Nanobody variants against a TetR-type protein

The target is an HTH tetR-type domain-containing protein from Pseudomonadota.

Target sequence: MSKVEQNREKKKQVILVAAKNAFLSEGYTAASMDSIAAEAKITKQTLYRYFPSKFNLFQSTLAKLGEGFNERYLQHLSQKDTHDALIAFAKEFMQFHLSGEHIATQRLLIAEVNQSPEIIESFMEMSSDSTSRALHVFFAERFDLVNPETKIDLWLGMLLAPRAKALLGMPTLNSEQIEKHVIEATELLLAGICESTTL

Starting nanobody binder, numbered sequentially: QVQLVESGGALVQPGGSLRLSCAASGFTLGLYPMRWYRQAPGKEREWVAGITGYRSGTSYEDSVKGRFTISRDDARNTVYLQMNSLKPEDTAVYYCAKPFYFKKNSSNGYWGQGTQVTVSS

The two are predicted to dock like this:
């Protein structure tokens, strides 16, 4: 990477941090390009040169928040033992979805649903299907199931059950509580999966 | 660490009976399908019997149906293979296995050291 490209990338990251802080604290509608530029110590003209619109800047902020996360999940699914793989994936999945930044992002999306539905649509489009595809492949490979999609959805639903209270400002689970929850949800899944008559 | 330790193999006469045990440690037995395999000298390892993670079913290779019974005691974390009406062709090293996959006929998993069963007059 050239020195010019390195400096441009460094400036983009400064802008993205300032934008993230503004969006998560003020909301999408209320956040201003003027204040973001001031926080990043650049002109508004320079900010628009990097990010043509507030919507584009928001999309880039969401992409940054999700960076690398899917790879960590997916590495857990490569483990040889199916139970160990599910437990490792589920712990990482819960830790991300109960994190402060994830909760703040979800609250922002909920608050903006009536005013700025385009950011909801953007979030859904930007969410990678890679995790969903990887889970489908994993379940098809590791179990004798005709249609794993519903069981996957139910399992993820059990893992995300604590998020509703976290969104309402109630205390989140600590690491020990997450581990217990992961084990219980995964054991319910495995107990509910009908074995093949041909073991 | 997952460990499987087989025991109970012996020399018996044709028509005799043996009960093999597989003591498991490092995991909760009741969650997993467990299987018995055997390997006769000069032959490939073959599947003999399987039991599901919640005792919803057992299955057997055709040549042992009606003679062999797989069971488990989750409180003792132990899998059993009751072998009745033993024949010389049952002579093999018997292995207990915890498969990596919950799929039928998965080829990989954790294995025990094996226990020798010899059926001869």
């Amino acid at each position: 990477m050239s020195k010019v490209e390195q400096n441009r990338e460094k400036k983009k990251q400064v802008i993205l941090v300032a934008a993230k802080n503004a969006f998560l604290s003020e909301g999408y509608t209320a956040a201003s390009m003027d204040s973001i530029a001031a926080e990043a110590k650049i002109t508004k003209q320079t900010l628009y040169r990097y990010f043509p619109s507030k919507f584009n800047l928001f999309q880039s902020t969401l992409a940054k928040l999700g960076e690398g996360f899917n790879e960590r999940y997916l590495q857990h699914l490569s483990q040889k033992d199916t139970h160990d793989a599910l437990i490792a994936f589920a712990k990482e999945f819960m830790q991300f979805h109960l994190s402060g930044e994830h909760i703040a992002t979800q609250r922002l999306l909920i608050a903006e649903v009536n005013q700025s539905p385009e950011i909801i649509e953007s979030f859904m489009e930007m969410s990678s299907d890679s995790t969903s595809r990887a889970l489908h492949v994993f379940f098809a490979e590791r179990f004798d199931l005709v249609n794993p999609e519903t069981k996957i959805d139910l399992w993820l639903g059990m893992l995300l059950a604590p998020r509703a209270k976290a969104l309402l400002g109630m205390p989140t689970l600590n690491s020990e509580q997450i581990e217990k929850h992961v084990i219980e949800a995964t054991e319910l899944l495995l107990a509910g999966i009908c074995e093949s008559t041909t073991l | 660490q997952v460990q499987l330790v087989e025991s109970g193999g012996a020399l018996v006469q044709p028509g005799g009976s043996l009960r093999l045990s597989c003591a498991a440690s490092g995991f909760t037995l009741g969650l997993y399908p467990m299987r018995w395999y055997r390997q006769a000298p000069g032959k490939e390892r073959e599947w003999v019997a399987g039991i599901t993670g919640y005792r919803s079913g057992t299955s057997y290779e055709d040549s042992v149906k009606g003679r062999f019974t797989i069971s488990r005691d989750d409180a003792r974390n132990t899998v059993y293979l009751q072998m009745n009406s033993l024949k010389p062709e049952d002579t093999a090293v018997y292995y207990c296995a915890k498969p990596f996959y919950f799929k039928k006929n998965s080829s990989n998993g954790y294995w025990g050291q094996g226990t020798q069963v010899t059926v001869s007059s």

All structures and binding outcomes here come from computational prediction, not from measurement.

Problem: The starting binder is the first reference. In its CDR2, Y54 rests on target A191 and S56 grazes target E195. Tighter or looser binding after the swaps Y54I and S56H?

Solution: Neither, really, in the prediction, so the reference stays. I54 keeps the contact with target A191 and reaches E195, which hydrogen-bonds to the binder backbone at 53 and 54. H56 remains peripheral. The added contacts bring no evident benefit.

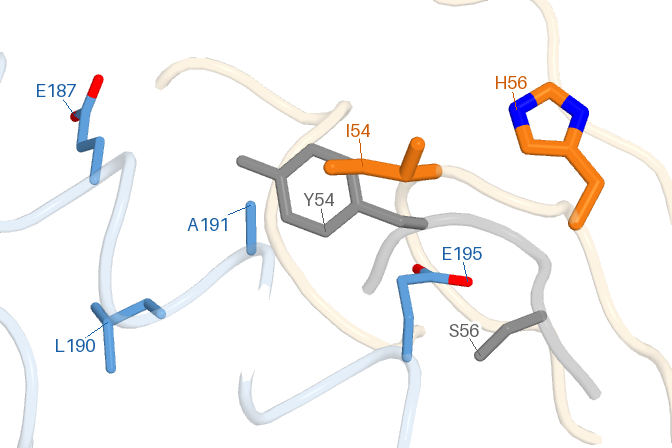
Y54I and S56H near target A191 and E195, with old side chains gray, new ones orange and target residues blue. Each close-up shows one of several predicted models, with close polar atoms joined by dashes; only those that persist from model to model count as bonds in the text.

Problem: Binder K103, in CDR3, hydrogen-bonds to the target's A140 backbone and lies against E141, F143 and D144. Is K103E worth making, along with S56N at the interface edge?

Solution: Probably not; binding is predicted to fall sharply. No reliable pose emerges. A glutamate between target E141 and D144 would likely be repelled, though S56N may contribute.

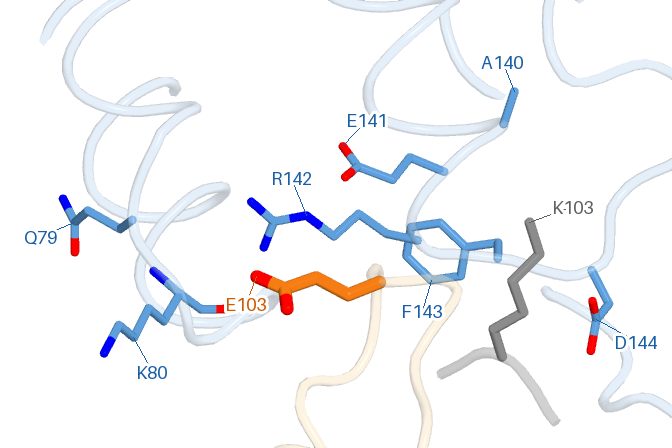
K103E overlaid on the reference pose, near target A140, E141 and D144.

Problem: Binder I51 only brushes target L199. Would I51L make the design bind any differently from the reference?

Solution: No, predicted binding is essentially the same, and the swap is not kept. L51 has no consistent target contact, suggesting that this position contributes little.

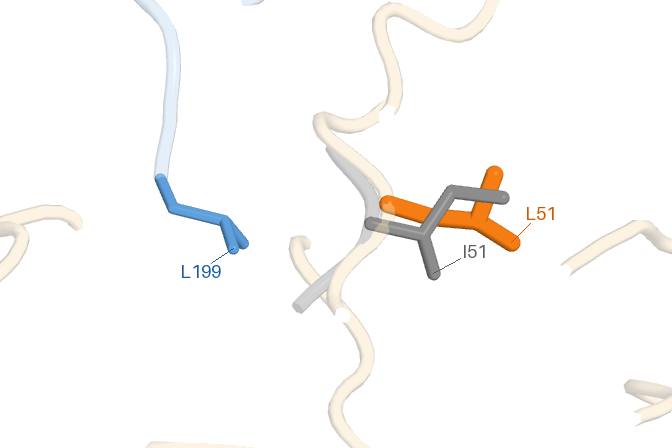
I51L near target L199.

Problem: Binder P33, in CDR1, grazes target L199. Binder K104 leans on that leucine, and its backbone hydrogen-bonds to target D144. Is binding enhanced by P33Y with K104L?

Solution: No, it is predicted to be greatly diminished. Without a dependable pose, contacts cannot explain why. Crowding by tyrosine and loss of positive charge near target D144 are both possible.

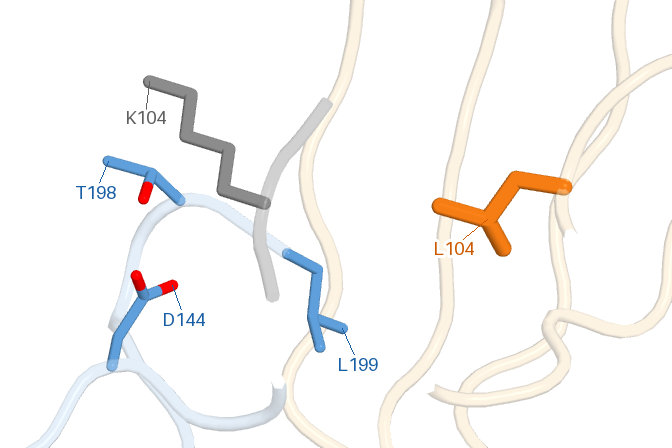
K104L overlaid on the reference pose, near target D144, T198 and L199.

Problem: Binder F102 nestles against target T82, F143 and L190 and pairs backbones with R142, while binder Y54 touches target A191. Does binding go down after Y54L and F102G?

Solution: Yes, predicted binding drops steeply, and the placement becomes uncertain. Since a similar swap at 54 is tolerated in the first design, removing the hydrophobic side chain at 102 is the likelier cause.

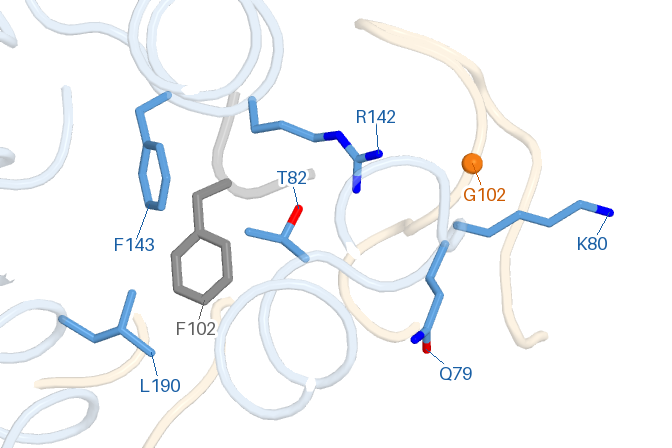
F102G overlaid on the reference pose, near target T82, F143 and L190.

Problem: Binder G57 skims target L199. Binder F100 lies on target K80 and D81, with backbone hydrogen bonds to T82. What would you expect from G57R with F100D?

Solution: Expect much weaker binding. No convincing complex is modelled. Aspartate may be repelled by target D81, or arginine may fit poorly; this design cannot separate the two.

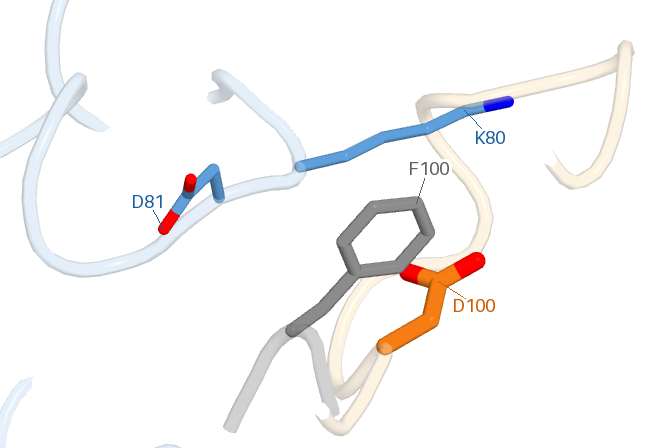
F100D overlaid on the reference pose, near target K80 and D81.

Problem: Binder T52 sits against target L199, which binder G57 hardly reaches. Tighter or looser binding after T52I and G57Y?

Solution: Tighter, by prediction, and this design becomes the reference. I52 touches target L190 as well as L199, and Y57 covers target A191. Binder Y32, R35 and W47 gain contacts with target D84, L199 and T198 respectively, while binder K104 leaves L199. Together, the larger side chains probably cover this nonpolar patch better.

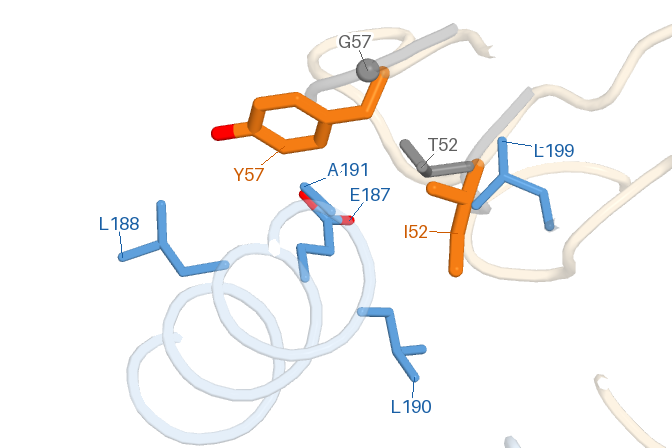
T52I and G57Y near target L190, A191 and L199, with the old binder overlaid on the new pose.

Problem: Binder S59 touches target L199. Binder Y101 lies along target E141 and R142, hydrogen-bonding to the glutamate. Are S59D and Y101D worth making?

Solution: Probably not; binding is predicted to fall. D59 still meets target L199, but D101 retains only R142, and binder K103 loses its hold on target E141 and R142. Placing an acid beside E141 plausibly unsettles the loop, although S59D may share the blame.

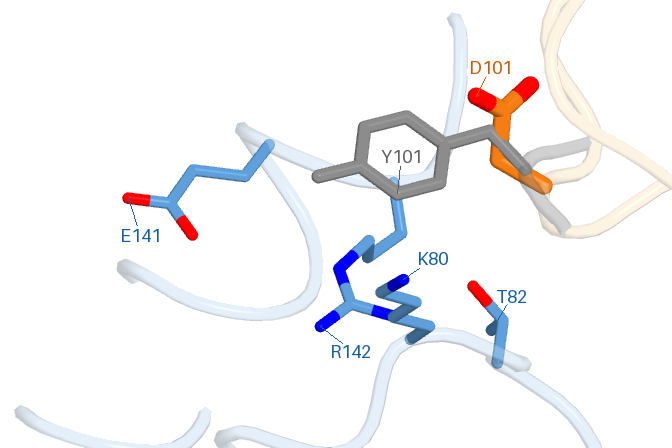
Y101D near target E141 and R142.

Problem: Binder S59 rests on target L199, and binder F100 on target K80 and D81. Would S59V with F100W bind any differently from the reference?

Solution: Yes, more weakly, according to the prediction. V59 moves to target T198, which binder K104 leaves, and W100 keeps the old contacts. Binder Y54 and F102 even gain contacts, so the interface offers no clear explanation.

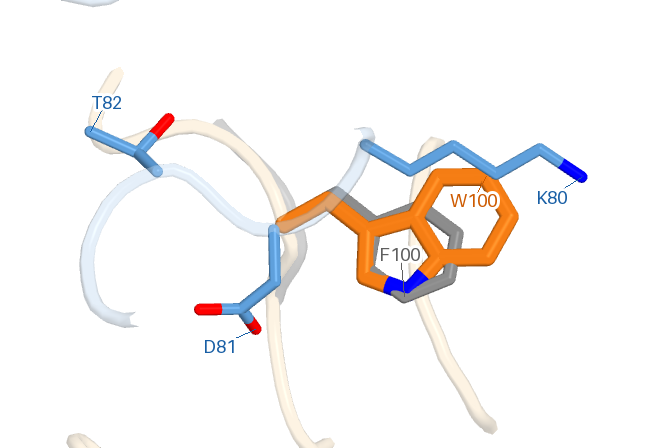
F100W near target K80, D81 and T82.

Problem: Binder G53 just reaches target E187. Binder K104 touches target T198 and makes a backbone hydrogen bond to D144. Is binding enhanced by G53Y with K104H?

Solution: No, computed binding is diminished. Y53 settles on target E187 and H104 keeps T198, but the bond to D144 disappears, as do binder K103's links to target E141 and R142. Lysine may suit this acidic neighborhood better, though neither swap is tested alone.

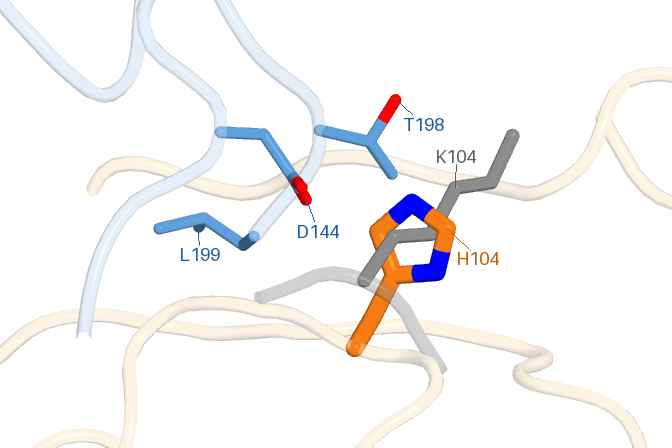
K104H near target D144, T198 and L199.

Problem: Binder T58 and P99 have only glancing contact with target L199 and D81 respectively. Does binding go down after T58M and P99R?

Solution: Yes, a large drop is predicted, with no trustworthy pose. Such faint contacts do not explain it. Perhaps proline holds CDR3 in the shape its neighbors need.

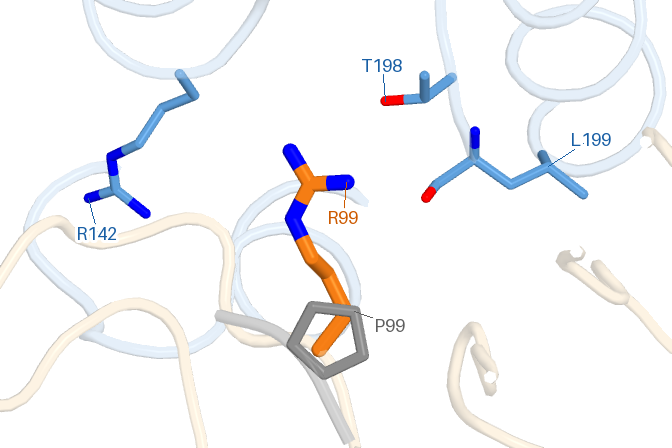
P99R overlaid on the reference pose, near target R142, T198 and L199.

Problem: Binder F102 still fits against target T82, F143 and L190. What would you expect from F102T alone?

Solution: Expect far weaker binding. The model cannot place this design with confidence. The single swap isolates position 102, where threonine is probably too small and polar to fill the hydrophobic site.

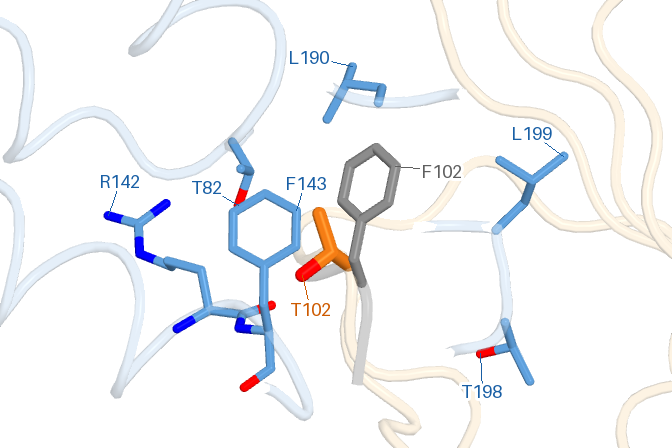
F102T overlaid on the reference pose, near target T82, F143 and L190.

Problem: Besides those contacts, binder F102 shares a backbone hydrogen bond with target R142. Tighter or looser binding after F102L?

Solution: Tighter, the model predicts, and L102 joins the reference. It keeps target T82, F143 and the R142 bond, trading L190 for C194. The pose shifts, and binder R35, W47 and I52 lose contacts with target T198 and L199. Leucine seems to supply the hydrophobic bulk that glycine and threonine lack, in a shape that fits better than a flat ring.

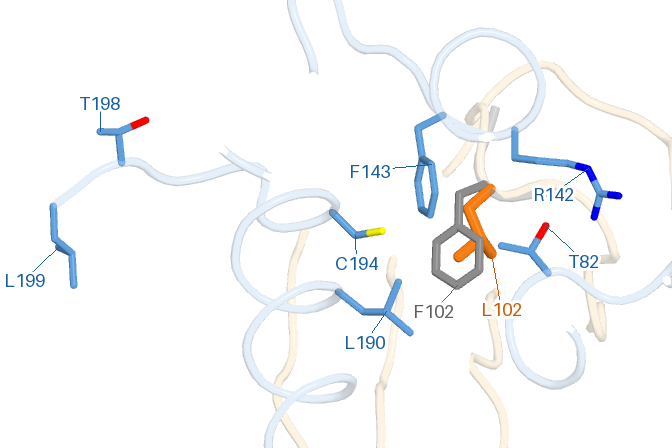
F102L near target T82, F143, L190 and C194.

Problem: Binder P33 now rests on target H83, while binder F100 covers target K80 and D81 and bonds to T82 through its backbone. Are P33L and F100T worth making?

Solution: Probably, yes. A gain in binding is predicted, and both enter the reference. L33 reaches target C194 and makes a backbone hydrogen bond to H83. T100 keeps target D81 and the T82 bonds. Binder L31 trades its bond to target H83 for contact with I87, E187 and L190, while binder R55 and Y101 lose polar links to target E184 and E141. Unlike proline, leucine has a backbone NH to donate, which may help, but neither swap can take sole credit.

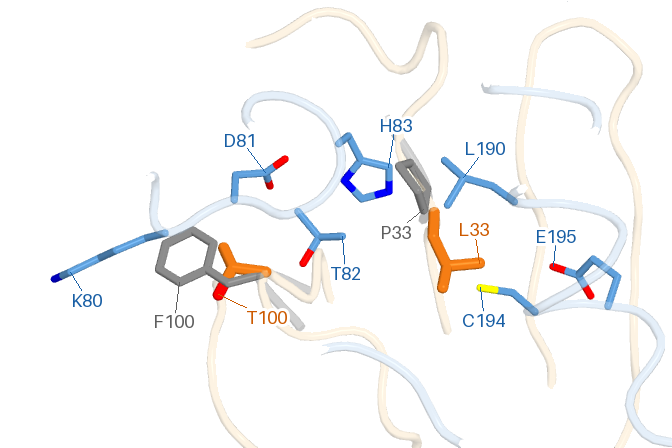
P33L and F100T near target D81, T82, H83 and C194.

Problem: Binder T100 meets target D81 and T82, and binder Y101 lies against target E141 and R142. Would T100K with Y101D bind any differently from the reference?

Solution: Yes, far more weakly in the prediction, with no settled pose. Both designs containing Y101D fare worse, which points to repulsion from target E141, though the long lysine may also interfere.

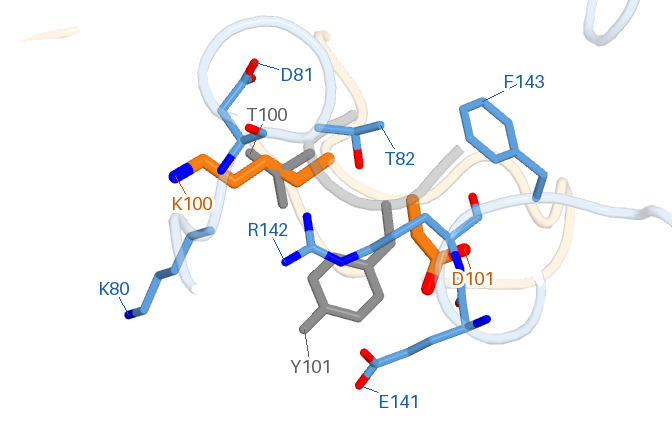
T100K and Y101D overlaid on the reference pose, near target D81, T82, E141 and R142.

The best design overall carries P33L, T52I, G57Y, F100T and F102L, and is predicted to bind far better than the start.

Final sequence: QVQLVESGGALVQPGGSLRLSCAASGFTLGLYLMRWYRQAPGKEREWVAGIIGYRSYTSYEDSVKGRFTISRDDARNTVYLQMNSLKPEDTAVYYCAKPTYLKKNSSNGYWGQGTQVTVSS

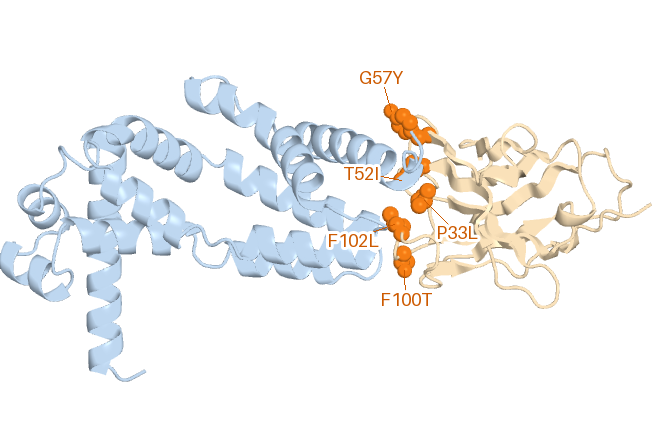
The final complex, with the target pale blue, the binder pale orange and side chains that differ from the start as orange spheres.

The predictions favor a binder whose CDR3 pairs backbones with target T82 and R142 and sets a sizable hydrophobic side chain at 102, leucine being the best tried, against target F143 and C194. The surrounding target surface is acidic: binder K98 forms a salt bridge with target D81, and binder Y101, K103 and K104 line target E141 to D144. On the evidence of paired swaps, the predictions also favor compact threonine at binder position 100, with L33, I52 and Y57 joining L31 to cover the target helix from E187 to E195 with largely nonpolar side chains.

The clearest thing they disfavor is a small or polar residue at binder position 102. Less certainly, since these swaps come in pairs, they argue against acids at 100, 101 or 103, and against replacing binder P99 or K104.